The problem this site poses is how to cover a surface that is only partly greasy. The target, an HTH cro/C1-type domain-containing protein, presents helices and connecting loops in which hydrophobic side chains lie among charges, hydroxyls and exposed backbone. A binder has to pack against the former while repaying the polar groups for the water it displaces.

Target sequence: MKNNMVEFRRKFDYSQEKLAELLGVSRQTVISIEKGKYNPSLPLAMIIAELFQINVENLFILEEEDYKK

Starting minibinder, 94 residues: SEAEAEAFVSAAVEALSDVIDEKVKAANGDPKAYRPVFALINAALERIEEEKGDDIVLRVALRLERENADFFRRAVRYVKREARRERGEPDDDQ

Here is the predicted structure of the unmutated complex.
């Protein structure tokens, strides 16, 4: 699953730490999401999309391999 | 080994949880204390990443967040309240 986390975080002028504060997660969790090493739960993904004022499908983009799971 | 990794993750989460509990108790509900504790936790996780790598630190971070959800939730509430004050909006949940 790909994501546009860095793009939207920078659009809102949030540091990784500030975003982590707003989401109630560690900075490391934000870093891991941005690197694609961690796919957030659906609730967390929806919360991030709400924070960035976009639809979740524009933040987290499904790939063909995601459908095979 | 996976047994050694799990032992480290468990010990790290316990130690950091004790720090959170100690600092939150000392703050006696003062939300201003949450940001310095949050910064302390992030600094500790950064050192763990340097020593143990991305996989271990992610396991520590996620477990710590689950076991200390109240602390992280209160920190969110504080940050959102301060953001509203900065925009000149009234508090909804004071």
């Amino acid at each position: 699953m790909k994501n546009n986390m860095v793009e939207f975080r920078r659009k809102f002028d949030y540091s990784q730490e500030k975003l982590a504060e707003l989401l109630g997660v560690s900075r490391q969790t934000v870093i891991s999401i941005e690197k694609g090493k961690y796919n957030p739960s659906l609730p967390l993904a929806m919360i991030i999309a709400e924070l960035f004022q976009i639809n979740v499908e524009n933040l987290f983009i499904l790939e063909e391999e995601d459908y095979k799971k | 080994s996976e047994a050694e990794a799990e032992a480290f993750v468990s010990a790290a989460v316990e130690a950091l949880s004790d720090v959170i509990d100690e600092k939150v108790k000392a703050a006696n509900g003062d939300p201003k204390a949450y940001r310095p504790v949050f910064a302390l936790i992030n600094a500790a996780l950064e050192r763990i990443e340097e020593e143990k790598g991305d996989d271990i630190v992610l396991r520590v971070a996620l477990r710590l967040e689950r076991e200390n959800a109240d602390f992280f939730r209160r920190a969110v509430r504080y940050v959102k309240r301060e953001a509203r004050r900065e925009r000149g909006e009234p508090d909804d949940d004071q």

All structures and binding effects described here are computed, and none is an experimental measurement.

At the start, binder helix 2 runs past target A20, E21 and R27. Helix 3 covers the target from V25 to Y38, and helix 4 lies against its E21 to V25 stretch. Each candidate is made from the best design so far, the parent, and its edits carry forward only if it becomes the new parent.

## Candidate 1: F38Y and V76G

With F38Y in helix 2 and V76G in helix 4, predicted affinity rises, and this becomes the parent. The tyrosine keeps the ring's packing on target A20 and E21, reaches E17, and hydrogen-bonds to the backbone of E21 and V25. Glycine gives up valine's contact with target L22, which binder K80 now meets. The new hydrogen bonds or the extra room could each help, but their effects are not separated.

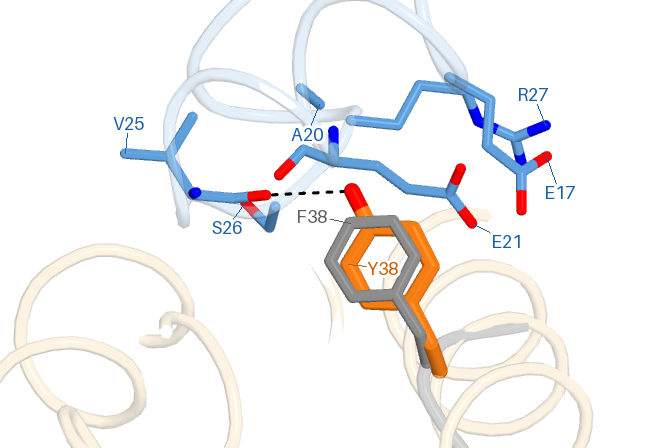
F38Y beside target E17, A20, E21 and V25, with the old side chain gray, the new one orange and target residues blue. Each close-up shows one of several predicted models, with close polar atoms joined by dashes; the text counts only contacts that most of the models share.

## Candidate 2: E46D and L58H

Combining E46D in helix 2 with L58H in helix 3 weakens predicted binding. The shorter acid keeps its salt bridge to target R27 and adds a hydrogen bond to Q28. Histidine still lies against target S32 and Y38, as leucine does, and hydrogen-bonds to S32. The contacts show no obvious loss, though partly burying a polar ring may cost more than that bond repays.

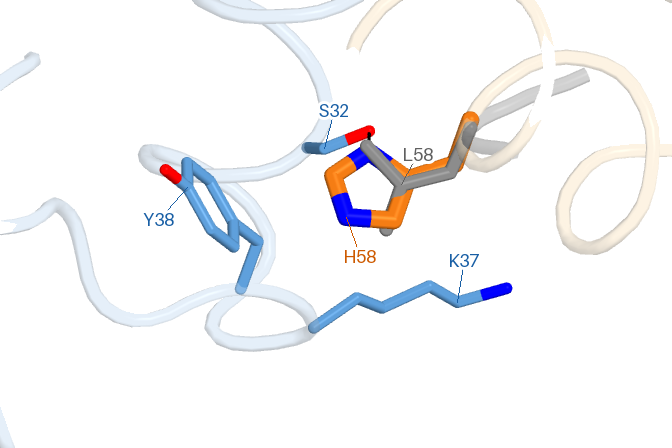
L58H with target S32, K37 and Y38.

## Candidate 3: V79F

V79F, in helix 4, makes the design more likely to bind, by the model, and is carried forward. Valine touches target K18, E21 and L22, whereas phenylalanine rests on E21 alone, and contacts with target E17 and S26 lapse elsewhere. Perhaps the broad ring covers the glutamate's aliphatic stem better, but the contacts alone do not explain the gain.

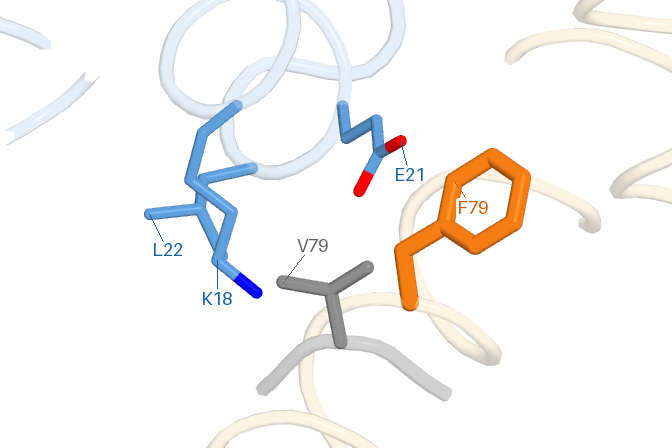
V79F near target K18, E21 and L22.

## Candidate 4: E49R and L58I

Predicted affinity falls sharply with E49R in helix 2 and L58I. In the parent, E49 grazes target Q28 and L58 nestles against target S32, K37 and Y38. Neither replacement holds a lasting contact, and the binder shifts on the target. Isoleucine's branch near the backbone may fit poorly, or the charge reversal may disturb the docking.

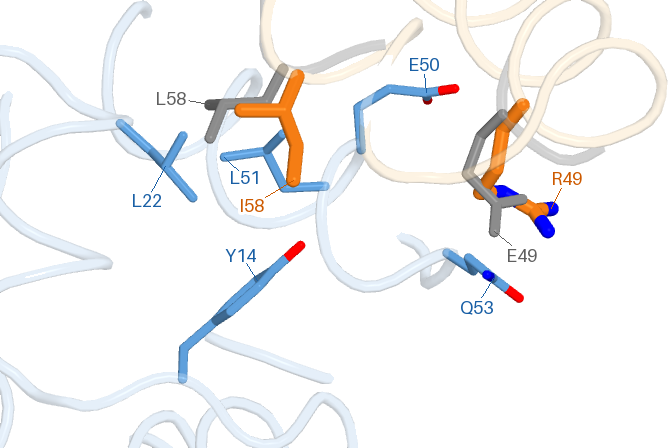
L58I and E49R, with the old binder laid onto the new pose, and target Y14, L22, E50, L51 and Q53.

## Candidate 5: Y38V, F79K and A83T

Y38V, together with F79K and A83T in helix 4, gives weaker predicted binding. All three positions disengage: both rings leave target E21, the tyrosine's hydrogen bonds go, and alanine's faint touch on target K18 and L22 disappears. Binder R77 and Y78 instead bond to the target backbone at E21 and L22. Lost aromatic packing is a plausible cause, though no single edit can be blamed.

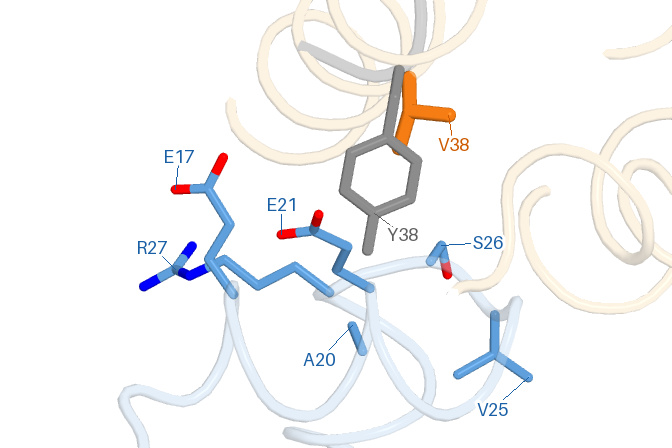
Y38V with target E17, A20, E21 and V25 to R27.

## Candidate 6: E46D

On its own, E46D leaves predicted affinity about where it is. Aspartate retains the salt bridge to target R27 and gains a hydrogen bond to Q28, where binder E49 moves into contact and A61 drops out. Either acid length seems to serve, which points to L58H as the likely liability in candidate 2.

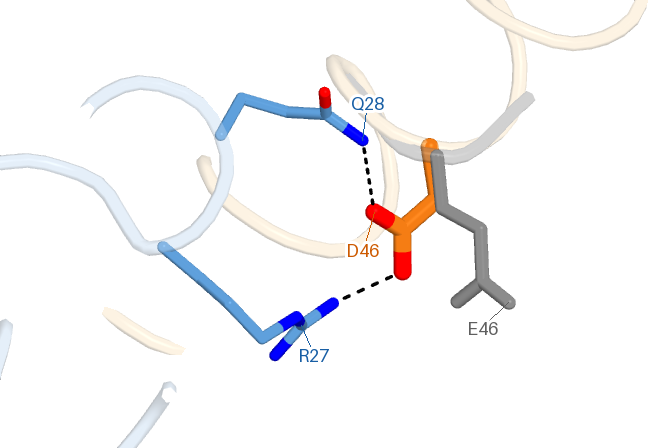
E46D beside target R27 and Q28.

## Candidate 7: L58S

The L58S variant is less likely to bind, by the model. Serine hydrogen-bonds to target S32 but surrenders leucine's packing against S32, K37 and Y38. As with histidine, a polar bond here appears to be a poor exchange for a well-fitted hydrocarbon side chain.

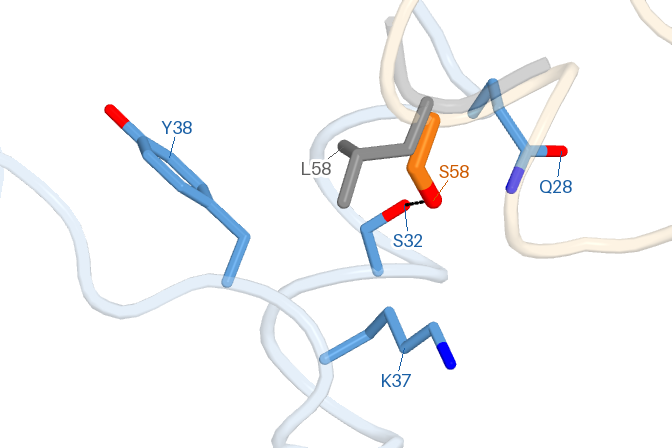
L58S among target Q28, S32, K37 and Y38.

## Candidate 8: E49M, L58W and G76V

E49M, L58W and G76V together make predicted binding far weaker. The model cannot place the binder reliably, so there are no new contacts to interpret. Tryptophan may be too large for leucine's place against target S32, K37 and Y38. The restored valine near target E21 and G24, or the methionine near Q28, could also contribute.

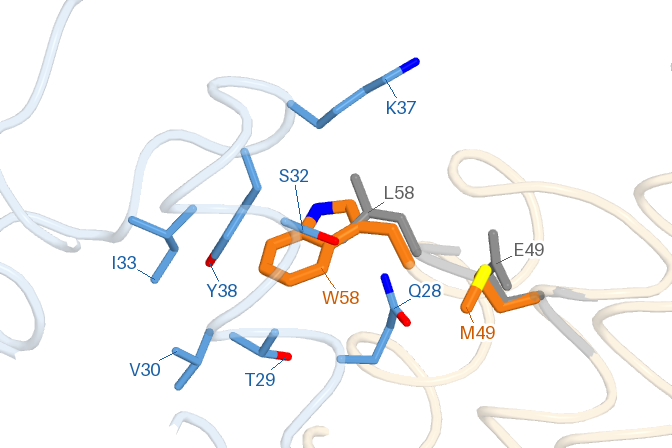
L58W and E49M laid onto the earlier design's pose, near target Q28, S32, K37 and Y38.

## Candidate 9: E65L

The single edit E65L, in helix 3, sends predicted affinity steeply down. The parent's glutamate lies against target V25 and hydrogen-bonds to the S26 backbone and the S26 and T29 side chains. With leucine, no dependable pose emerges. Leucine can pack but its side chain cannot accept hydrogen bonds, so this polar network probably anchors the binder.

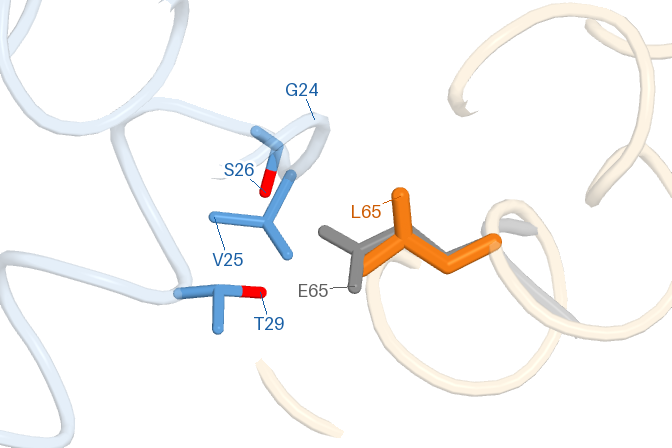
E65L laid onto the earlier design's pose, beside target G24, V25, S26 and T29.

## Candidate 10: R35E

Reversing a helix 2 charge with R35E makes little difference to predicted binding. A salt bridge to target E21 becomes a close approach of like charges. Binder Y38 also loses its bond to the E21 backbone, while binder K80 gains one to the backbone of target L22. The salt bridge seems to be worth little, perhaps because water screens it.

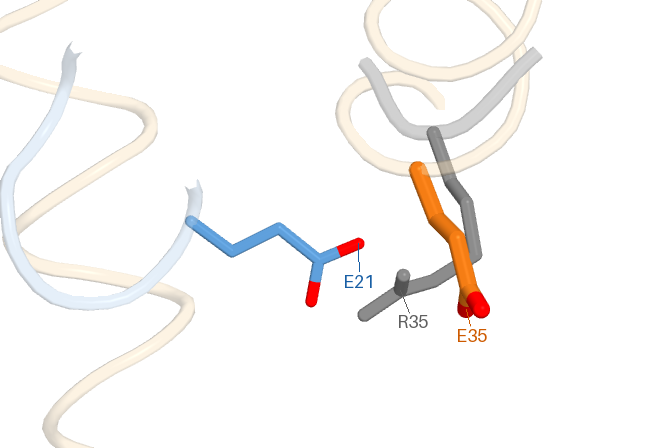
R35E next to target E21.

## Candidate 11: L45Y, V57L and A83V

With L45Y in helix 2, V57L in helix 3 and A83V in helix 4, the design is much less likely to bind, by the model. Binder L45 and V57 both press on target Q28 in the parent, while A83 only brushes target K18 and L22. Enlarging both neighbours of Q28 may crowd it, but the variant's placement is too uncertain to confirm that.

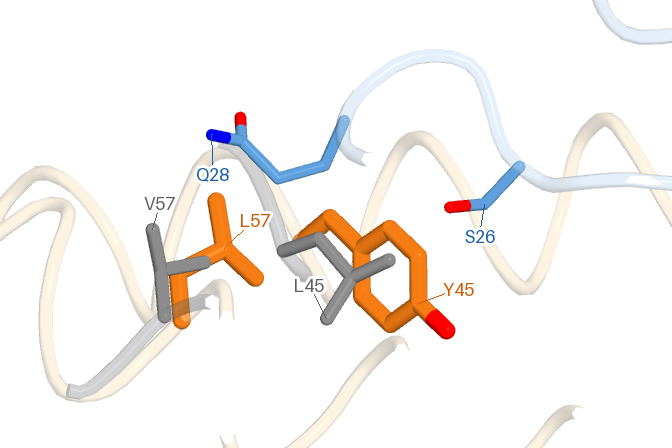
L45Y and V57L with target S26 and Q28.

## Candidate 12: Y38I and E65Y

A large fall in predicted affinity follows Y38I and E65Y, and the model settles on no trustworthy complex. Isoleucine cannot reproduce tyrosine's bonds to the backbone of target E21 and V25, and a bulky phenol is an unlikely substitute for the carboxylate at target S26 and T29. Given candidate 9, losing binder E65 may be enough, leaving the isoleucine's share unknown.

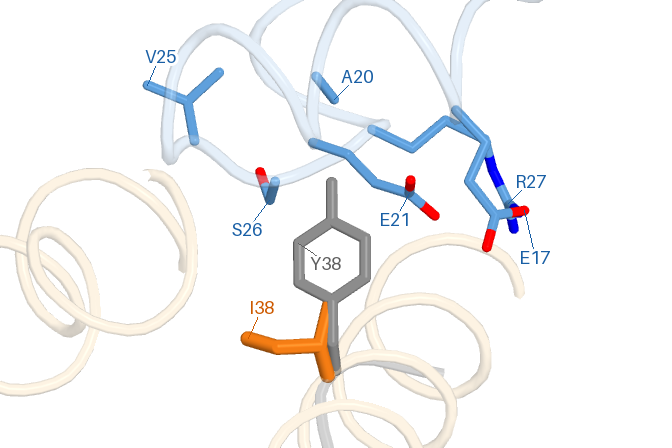
Y38I laid onto the earlier design's pose, with target E17, A20, E21 and V25.

## Candidate 13: E46D and E49G

Predicted binding holds roughly steady with E46D and E49G. Aspartate again pairs with target R27, and glycine loses only a glancing contact with Q28. The side chain at binder position 49 therefore looks dispensable, although tolerating its removal says little about tolerating a larger one.

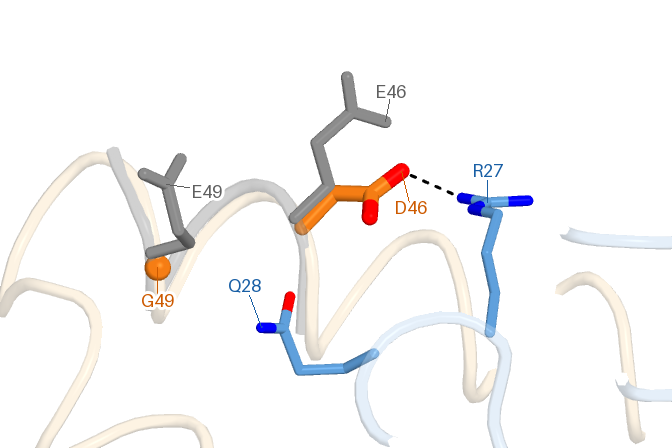
E46D and E49G near target R27 and Q28.

## Candidate 14: A3D

A3D, in helix 1, has no appreciable effect on predicted affinity. Neither alanine nor aspartate makes a persistent contact with the target, so the added charge presumably has little to act on.

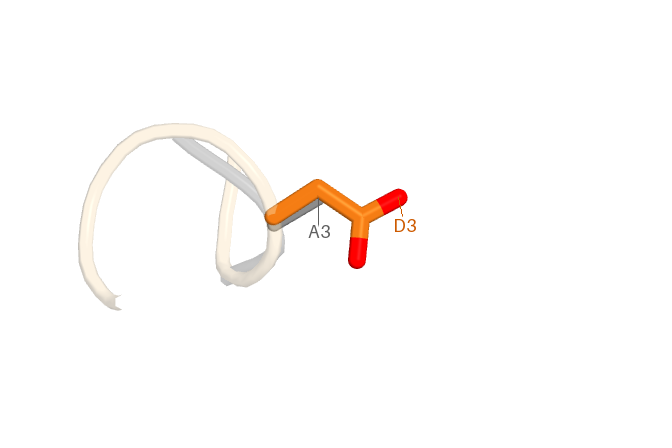
A3D, with no target residue close enough to be drawn.

## Candidate 15: Y38K

The Y38K variant is about as likely to bind as the parent, by the model. Lysine gives up the ring's packing on target A20 and E21 and the bond to the E21 backbone, but keeps a bond to the V25 backbone and forms a salt bridge with E17. Binder N42 also reaches target E17. These polar contacts may offset the lost packing, suggesting that this position need not be aromatic.

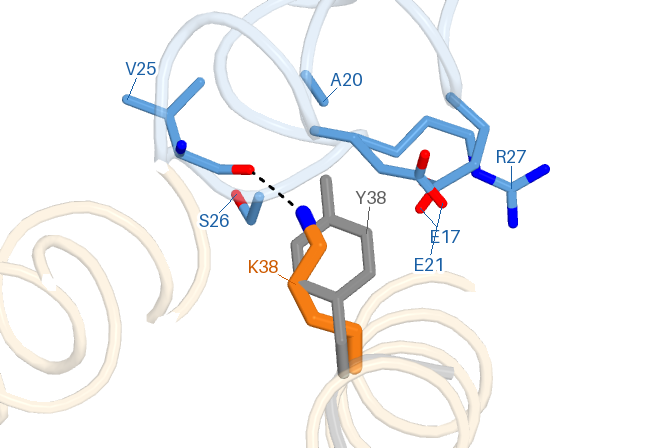
Y38K beside target E17, A20, E21 and V25.

## Candidate 16: Y38F, E46D and K80R

Y38F, E46D and the helix 4 edit K80R yield stronger predicted binding, and all three pass into the new parent. Phenylalanine lacks tyrosine's hydrogen bonds and lies on target E21 and G24, while aspartate engages R27 and Q28. Arginine keeps lysine's packing on target L22 and adds a hydrogen bond to its backbone. Since E46D alone is neutral, the gain probably involves K80R, Y38F or the combination.

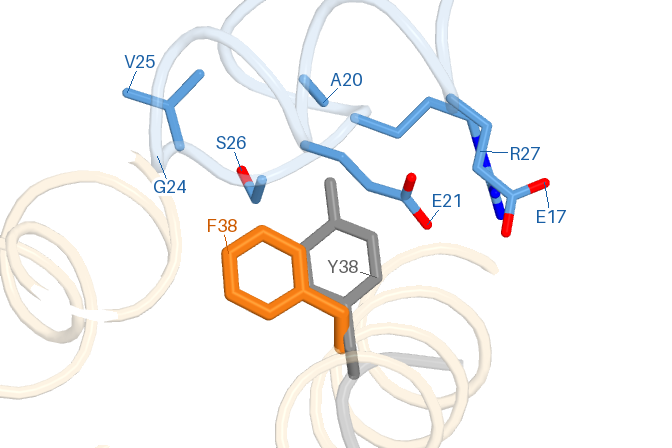
Y38F with target E17, A20, E21, G24 and V25.

## Candidate 17: R73K

After R73K, in helix 4, predicted affinity is essentially unchanged, and the parent stays. The edit preserves the positive charge, and neither side chain keeps in contact with the target.

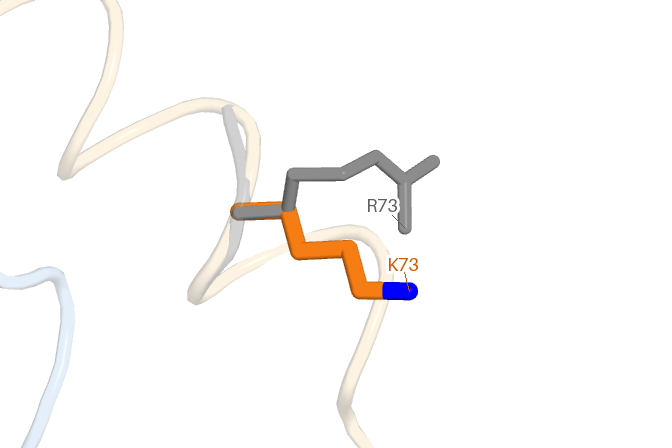
R73K, with no target residue near enough to appear.

## What the target wants

The best design is candidate 16, with a confidently modelled interface and far stronger predicted binding than the start. It differs from the start by E46D, V76G, V79F and K80R, position 38 having returned to phenylalanine.

Final sequence: SEAEAEAFVSAAVEALSDVIDEKVKAANGDPKAYRPVFALINAALDRIEEEKGDDIVLRVALRLERENADFFRRAGRYFRREARRERGEPDDDQ

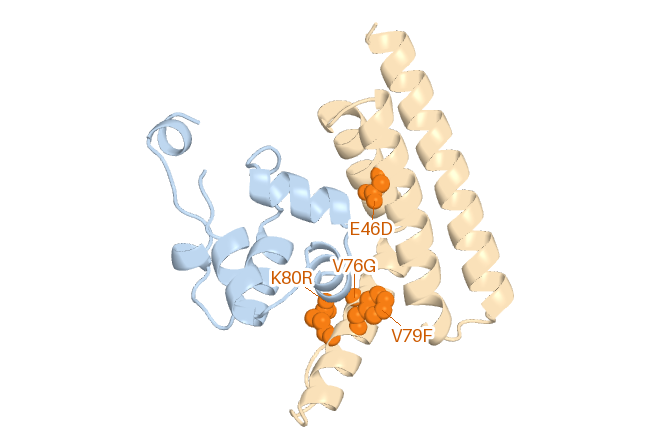
The whole final complex, with the target pale blue, the binder pale orange and side chains that differ from the start as orange spheres.

The predictions most clearly favor two residues on binder helix 3: a glutamate at 65 to accept hydrogen bonds from target S26 and T29, and a leucine at 58 to lie against target S32 and Y38. On helix 2, either acid at 46 pairs with target R27, and position 38 accommodates phenylalanine, tyrosine or lysine, each making different contacts. On helix 4, they favor phenylalanine over valine at 79, against target E21. Glycine at binder position 76 and arginine at 80 also belong to improved designs, though neither is tested alone. Binder positions 3, 35 and 73 appear indifferent to the edits tried.

The changes to avoid, by the model, are replacing the binder's E65 with a hydrophobic or aromatic side chain and making L58 polar. Isoleucine or tryptophan at 58, valine or isoleucine at 38, and larger residues at 45 and 57 around target Q28 are also suspect, although each appears only alongside other edits.